Scientist: The binder covers a stretch of strands and neighboring loops on a bacterial DUF4412 domain-containing protein.

The target is: MKNALTLAALAATLAFGILAHGAEPKVRVLPSAEDATKKPVLVGRNITGNMIVIFELEPAKGMWMQMGSPPRWVEHPIGKGEVFHVDVRPVDPESNTRISYAEVKFSAVNRNNKKKLSGTLHPMWGRGGLHYCMNSPLAGDGTYEATITVGVPAFARASQDKDLWTKPVTTKFHFKLAGGKLTEVTEPQR

The starting minibinder is: MDEEELKEIGYELERVISRVELRPPEDGRQLNKMTKIFYKINDPKEQKAALDEIKAFLRSKGAKVD

Backbone model:
């Protein structure tokens, strides 16, 4: 066969090109800079794996959290320099309802200074409903590539729905900070 | 000429609906129907009116929408 070596080389070349191109979000240039430290700003809405993933940046929030073993309720204040709240909402496209019982991970790289950040997002209830979040300073001005992974939800499903959300979902977002404000985001998918 | 204005009205819809949780699945499906109709409108005044109707629907379900 040509054979396995030829196919592997071609597949690697095509996969690398496809991954680099297909992984890039569509950029939306905002008409004016938006200050996510003062009000919520939509970074993007991506559709993949029978799931909508909504990403917002908003002002940092103090949180009332259960921590420890045995669990106790404790105040988790806004940390020093944590001016942003990373807010992620996985959603069922068919009913527009939110998806719970998942492990949601966030990572980002500032492409200008090469700094990276990551974290597991905590489930939080707010007046806008259930979301997954963390506070963050981010990594300064620059163009970011963020990656969000939603793990397989642990809830049971009806047998006719056994094929929903059977594998982790990974999706990428673009955003740009200039003067601490958002000037570019990801074009929402429909 | 209308294309840029329609894009901005569409983005405002996405900002509004992304922050709202509609708990009964039936309400989420109704929102999806209204959104499909919204995106078929080619006149900015009519599309903005459809956005206002979506906002009114969300308010009727208890959502805080300005």
């Amino acid at each position: 066969m040509k054979n396995a070596l030829t196919l592997a080389a071609l597949a690697a070349t095509l996969a690398f090109g496809i991954l680099a191109h297909g992984a890039e979000p569509k950029v939306r240039v905002l008409p004016s800079a938006e200050d996510a430290t003062k009000k919520p700003v939509l970074v993007g809405r991506n559709i993949t794996g029978n799931m909508i993933v909504i990403f917002e940046l908003e002002p940092a929030k103090g949180m009332w959290m259960q921590m420890g073993s045995p669990p106790r309720w404790v105040e988790h204040p806004i940390g020093k320099g944590e001016v942003f709240h990373v807010d992620v909402r996985p959603v069922d496209p068919e009913s527009n309802t939110r998806i719970s019982y998942a492990e949601v991970k966030f990572s980002a790289v500032n492409r200008n200074n090469k700094k990276k950040l990551s974290g597991t997002l905590h489930p939080m209830w707010g007046r806008g409903g259930l979301h997954y979040c963390m506070n963050s300073p981010l990594a300064g001005d620059g163009t970011y590539e963020a990656t969000i992974t939603v793990g397989v939800p642990a809830f049971a499903r009806a047998s006719q729905d056994k094929d929903l959300w059977t594998k982790p979902v990974t999706t990428k977002f673009h955003f740009k900070l200039a003067g601490g404000k958002l000037t570019e985001v990801t074009e929402p998918q429909r | 000429m209308d294309e840029e204005e329609l894009k901005e009205i569409g983005y405002e819809l996405e900002r509004v609906i992304s922050r709202v949780e509609l708990r009964p699945p039936e309400d989420g499906r109704q929102l999806n129907k209204m959104t499909k109709i919204f995106y078929k409108i080619n006149d900015p005044k009519e599309q903005k009116a459809a956005l206002d109707e979506i906002k009114a629907f969300l308010r009727s379900k208890g959502a805080k929408v300005d």

What holds them together?

Colleague: Every structure and binding effect here is inferred by computation, not observed. The binder's first helix crosses a charged face that includes target Arg28, Arg45 and Glu56, with hydrophobic spots at Leu42 and Ile54. Its second helix meets the target loop from Pro93 to Arg98. This design is our first reference.

Scientist: Take the binder swaps Glu14 to Lys, Glu21 to Asn and Tyr39 to Trp. Is that mutant worth synthesizing for tighter binding?

Colleague: Likely yes; predicted binding improves, so it becomes the reference. In the first helix, Glu14 pairs with target Arg45 and Arg190, whereas Lys14 pairs with Glu187 and hydrogen-bonds to the Pro188 backbone. In the binder's loop, Asn21 keeps target Arg98 but loses Gly129 and a backbone bond to Leu130. Trp39, like the tyrosine, rests against target Arg190. No swap can take sole credit.

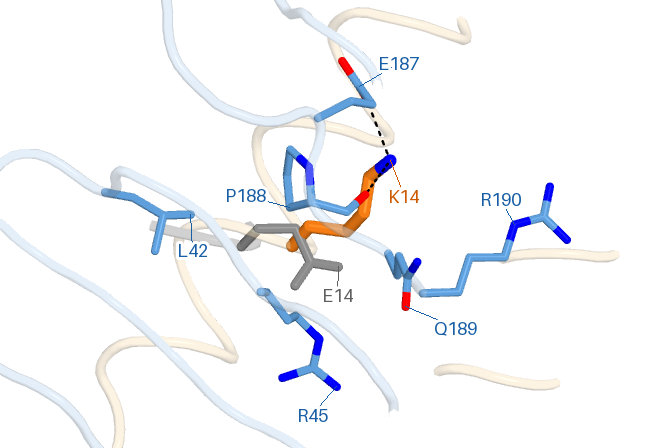
Glu14 to Lys near target Arg45, Glu187 and Pro188, with the old side chain gray, the new one orange and target residues blue. Throughout, dashed lines are the polar contacts of just the one model drawn; the text follows the consensus of the predictions, so the two can differ.

Scientist: My budget only covers improvements. Does Glu8 to Asp, Arg19 to Gln and Trp39 to Met qualify?

Colleague: It doesn't; predicted binding drops sharply, with no reliable docking. In the reference, binder Glu8 and Arg19 form salt bridges with target Arg28 and Glu56. Aspartate may be too short, glutamine lacks the charge, and methionine offers Arg190 no ring.

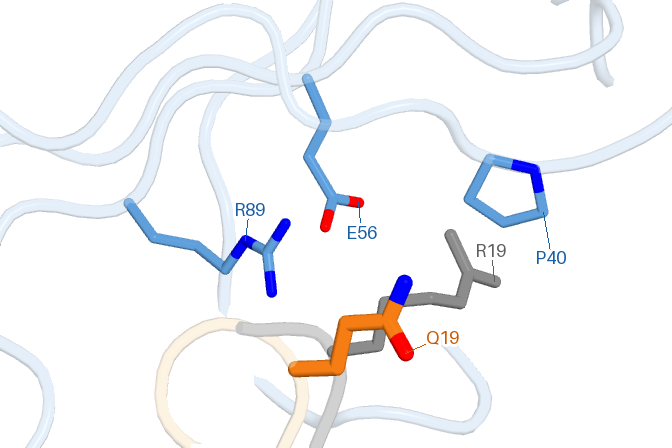
Arg19 to Gln near target Pro40, Glu56 and Arg89.

Scientist: Does Tyr11 to Glu, with Pro25 to Asp and Asn32 to Ile, tend to improve or spoil binding?

Colleague: It is predicted to spoil it badly, leaving the placement uncertain. Binder Tyr11 lies against target Arg28 and Pro188, Pro25 against Thr97, and Asn32 bonds to the backbone of Pro93 and Glu94. The mutant plausibly sacrifices both packing and hydrogen bonding.

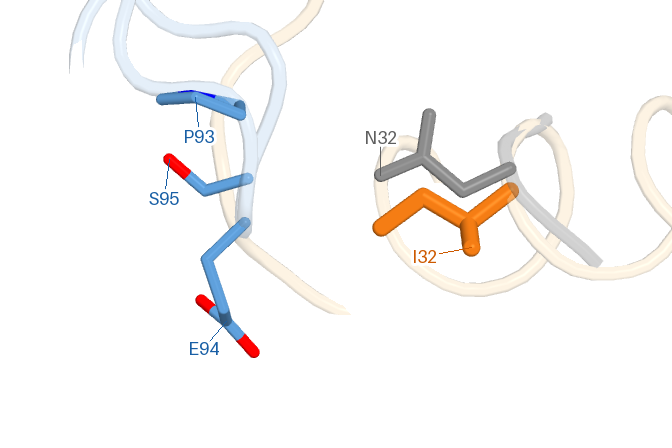
Asn32 to Ile, overlaid on the reference pose, near target Pro93 and Glu94.

Scientist: Is Asn21 to Ile, Arg29 to Met and Leu31 to Met worth making?

Colleague: No, it is predicted to bind far worse, without a dependable pose. Binder Asn21 leans on target Arg98, while Arg29 and Leu31 only graze the Glu94 to Asn96 stretch. Greasier side chains at 21 and 29 may suit this polar surface poorly.

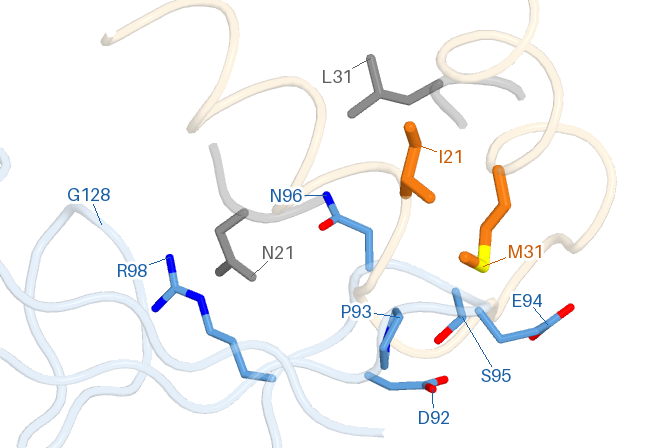
Asn21 to Ile and Leu31 to Met, overlaid on the reference pose, near target Asn96, Arg98 and Gly128.

Scientist: Would Arg15 to Lys with Leu22 to Ile earn a place in the budget?

Colleague: It would; computed binding goes up, making this the reference. Both original residues only skim the target. Now Lys15 settles against target Leu42 and Ile22 against Asn96, which also gains a hydrogen bond from binder Asn32. The fit seems snugger, although packing against target Pro40 and Thr97 is lost.

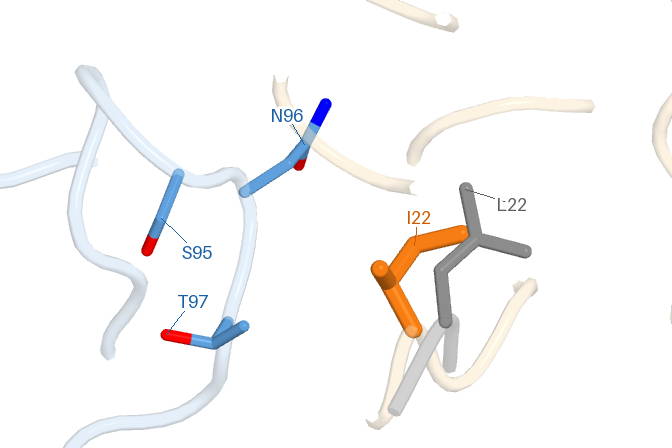
Leu22 to Ile near target Ser95, Asn96 and Thr97.

Scientist: What does Glu8 to Asp, Ile17 to Tyr and Gly28 to Leu do to binding?

Colleague: It should spoil it severely; no convincing complex is predicted. Binder Ile17 sits against target Arg45, and Gly28 just brushes Ser95 and Asn96. Larger residues may crowd both spots, and the bridge to target Arg28 is again at risk.

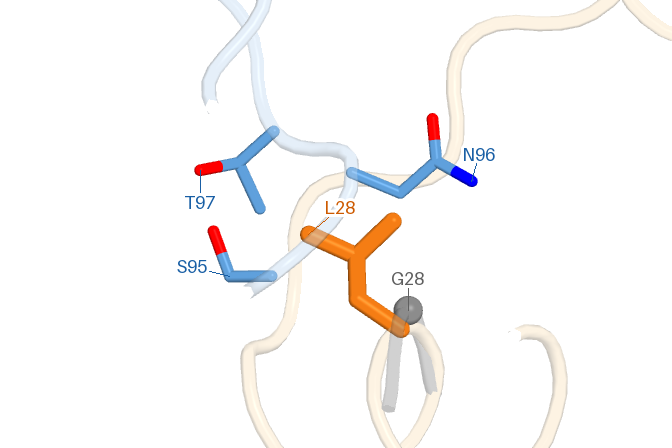
Gly28 to Leu, overlaid on the reference pose, near target Ser95 and Asn96.

Scientist: Should I synthesize Glu8 to Asp, Pro24 to Ser and Asn32 to Gln?

Colleague: No, expect much weaker binding, with no settled pose. Glutamine may overreach the hydrogen bonds that binder Asn32 makes to target Pro93, Glu94 and Asn96. Pro24 hardly meets the target but may stiffen the binder's loop. Asp8 is a recurring suspect, though never tested alone.

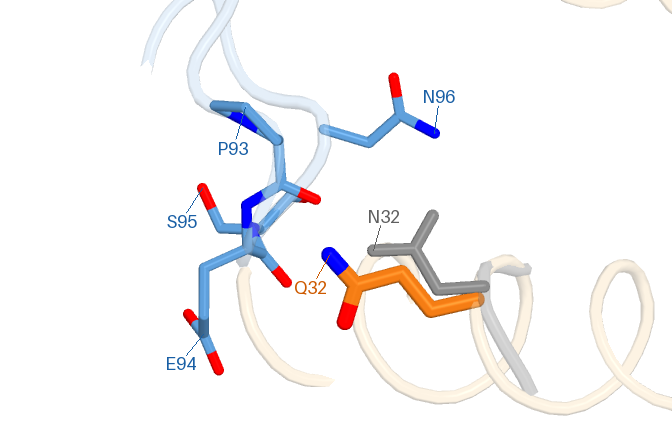
Asn32 to Gln, overlaid on the reference pose, near target Pro93, Glu94 and Asn96.

Scientist: Does Ser18 to Leu, Asn21 to Ser and Ile22 to Glu qualify for funding?

Colleague: It doesn't; predicted binding falls steeply and the docking is unreliable. Binder Ser18 nestles against target Leu42 and Ile54, its backbone bonded to Arg89. Leucine could shift that fit, while the loop swaps may loosen packing against target Arg98, Gly128, Gly129 and Asn96.

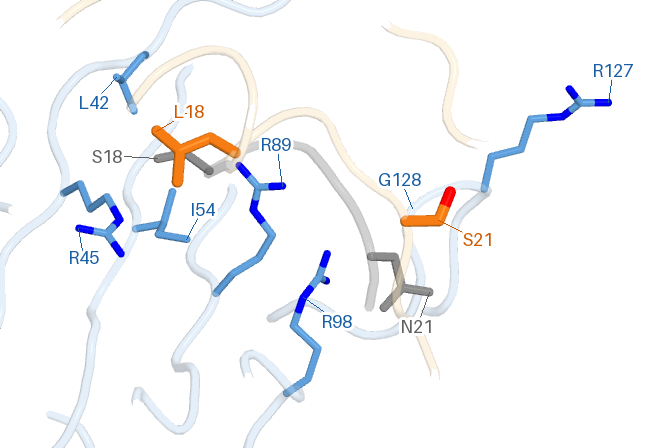
Ser18 to Leu and Asn21 to Ser near target Leu42, Ile54, Arg89 and Arg98.

Scientist: Does Lys14 to Gln, Arg23 to Gln and Gly28 to Val help or hurt?

Colleague: It hurts greatly in the prediction, which finds no trustworthy arrangement. Gln14 cannot form a salt bridge with target Glu187, and Val28 may crowd Ser95 and Asn96. Binder Arg23 has only glancing contact with Thr97 and Trp125.

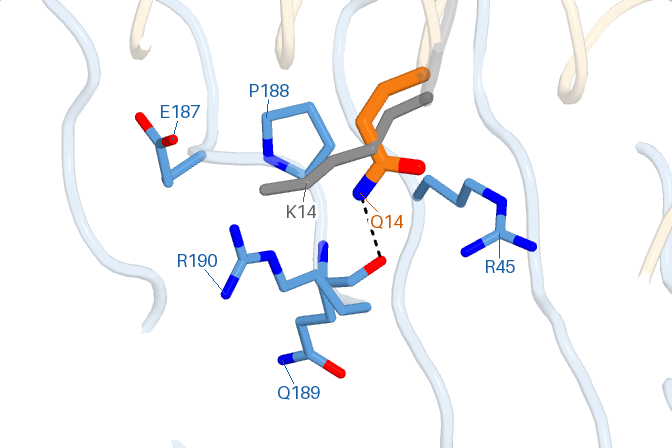
Lys14 to Gln near target Glu187, Pro188 and Gln189.

Scientist: Is Lys14 to Phe, Ser18 to Phe and Asn32 to Lys worth synthesizing?

Colleague: No, it is predicted to bind worse. Phe14 spreads over target Arg45 and Pro188 through Arg190, and Phe18 reaches Pro40, Val41 and Glu56, but the Glu187 bridge and the Arg89 bond disappear. Lys32 trades asparagine's hydrogen bonds for a bridge to target Glu94. Broader packing apparently cannot repay those polar losses.

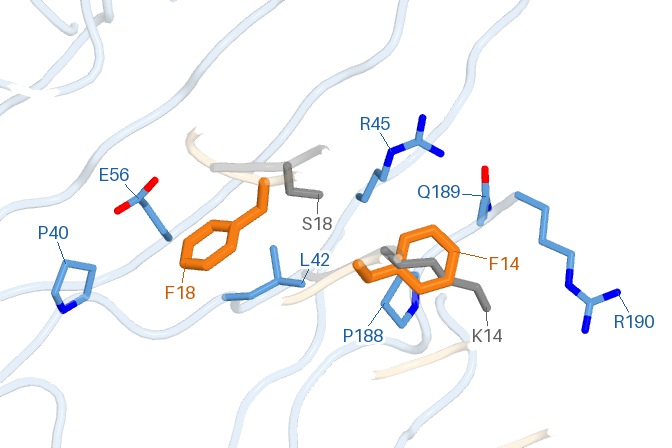
Lys14 to Phe and Ser18 to Phe near target Pro40, Leu42, Arg45 and Pro188.

Scientist: Can I justify spending on Val16 to Ile, Arg23 to Tyr and Ala50 to Lys?

Colleague: You can; modelled binding rises, and this becomes the reference. Position 16 in the first helix and position 50 in the third have no lasting target contact before or after. Tyr23, like the arginine, merely grazes target Thr97, while binder Pro25 regains its packing there. The contacts don't really explain the gain.

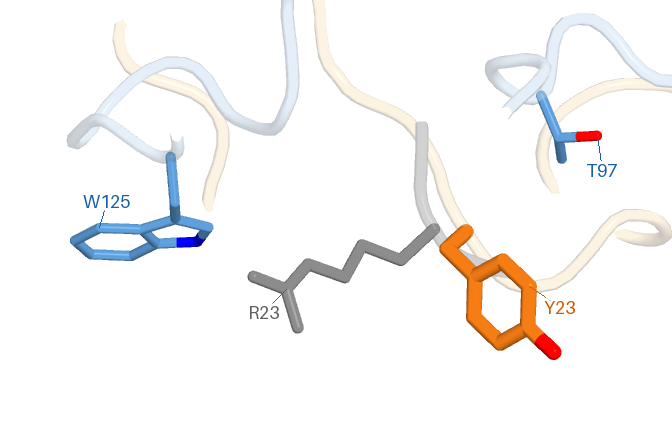
Arg23 to Tyr near target Thr97 and Trp125.

Scientist: Would Arg19 to Glu with Asn32 to Arg improve or spoil things?

Colleague: It tends to spoil predicted binding. Binder Arg19 pairs with target Glu56 and touches Pro40, despite the like charge of Arg89 nearby. Glu19 pairs with Arg89 instead, but faces Glu56 and loses the backbone bond to Arg98. Arg32 gives up asparagine's hydrogen bonds and bridges to target Glu94, while binder Arg29 loses its own bridge there. The new pairs seem only to displace old ones.

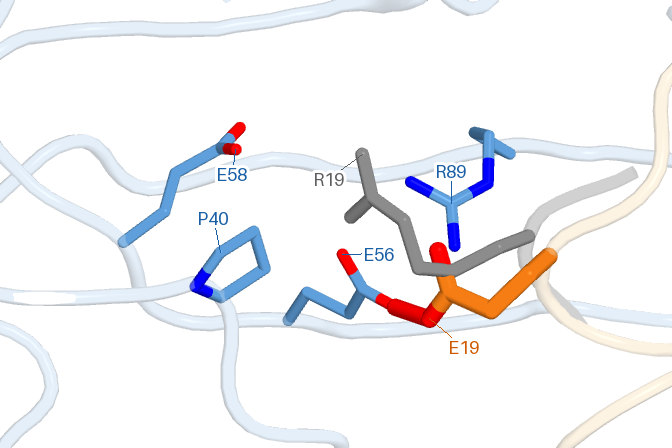
Arg19 to Glu near target Glu56, Glu58 and Arg89.

Scientist: Is Asn21 to Glu with Pro25 to Ser worth making?

Colleague: No, it is expected to bind far worse, and its position is unresolved. The swaps alter packing against target Arg98, Gly128, Gly129 and Thr97. The starting design docks with Glu21, so I suspect the loss of Pro25, though the surrounding sequence differs too.

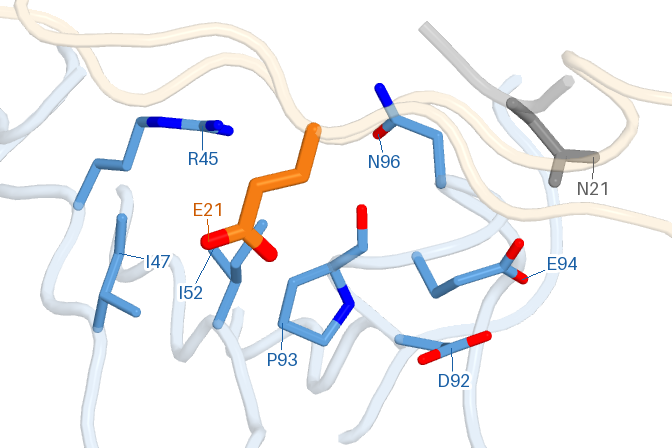
Asn21 to Glu, overlaid on the reference pose, with target Arg45, Pro93, Glu94 and Asn96.

Scientist: Does Arg19 to Lys, Pro24 to Leu and Arg29 to Asn make the budget?

Colleague: It doesn't; predicted binding goes down. Lys19 keeps the bridge to target Glu56 but not the packing there or against Pro40. Asn29 loses the Glu94 bridge, and Leu24 remains peripheral. Charge alone may not be enough at 19, but the other swaps cloud that.

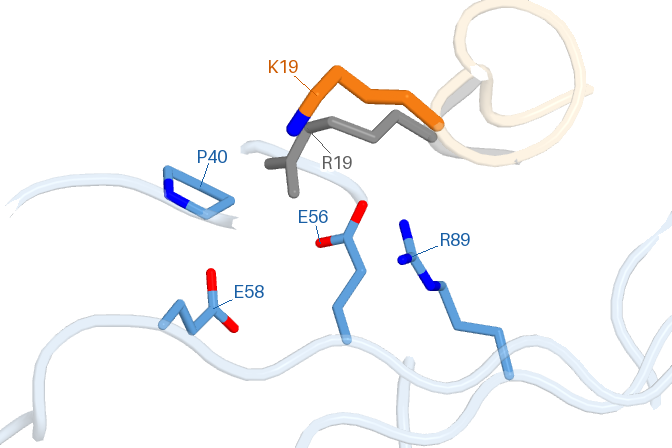
Arg19 to Lys near target Pro40, Glu56 and Arg89.

Scientist: How does Lys14 to Asn, Arg19 to Trp and Pro24 to Ala affect binding?

Colleague: It is predicted to spoil it heavily, with no credible pose. The mutant removes the charges that pair with target Glu187 and Glu56, and Ala24 may relax the binder's loop.

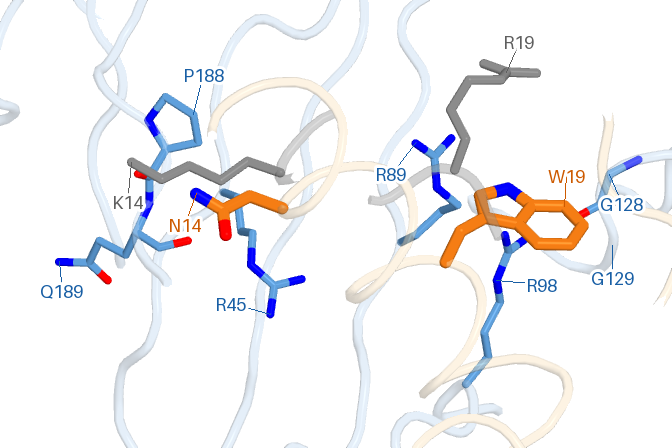
Arg19 to Trp and Lys14 to Asn, overlaid on the reference pose, with target Arg45, Arg89, Arg98 and Pro188.

Scientist: Which design comes out best?

Colleague: The one carrying Lys14, Lys15, Ile16, Asn21, Ile22, Tyr23, Trp39 and Lys50. It is predicted to bind far better than the start, with a confidently modelled interface.

Its sequence is: MDEEELKEIGYELKKIISRVNIYPPEDGRQLNKMTKIFWKINDPKEQKAKLDEIKAFLRSKGAKVD

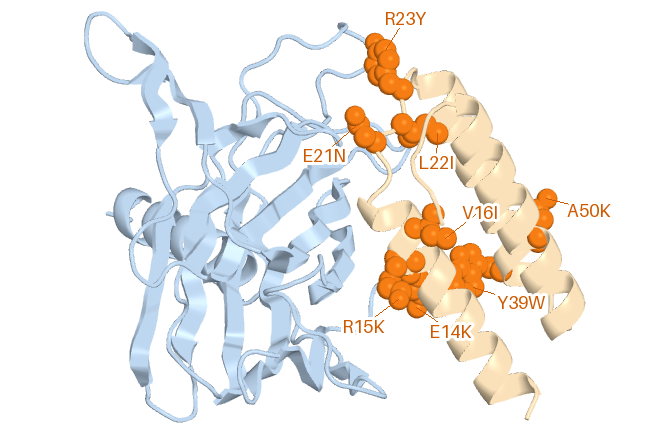
The final complex, with the target pale blue, the binder pale orange and side chains that differ from the start as orange spheres.

Scientist: So what does this target want?

Colleague: The predictions favor long, positive binder side chains facing its acids: Lys14 for Glu187, Arg19 for Glu56 and Arg29 for Glu94. They favor aromatic Tyr11 against target Arg28 and Pro188, Trp39 against Arg190, Ile17 against Arg45, and small Ser18 beside Leu42 and Ile54. Along the target's Pro93 to Arg98 loop, they favor compact Asn21, Ile22 and Pro25 for packing, and Asn32 for hydrogen bonds.

Since every mutant combines swaps, the warnings are tentative. Avoid shortening binder Glu8, removing the positive charges at 14, 19 or 29, adding bulk at 17, 18 or 28, and replacing Pro24, Pro25 or Asn32.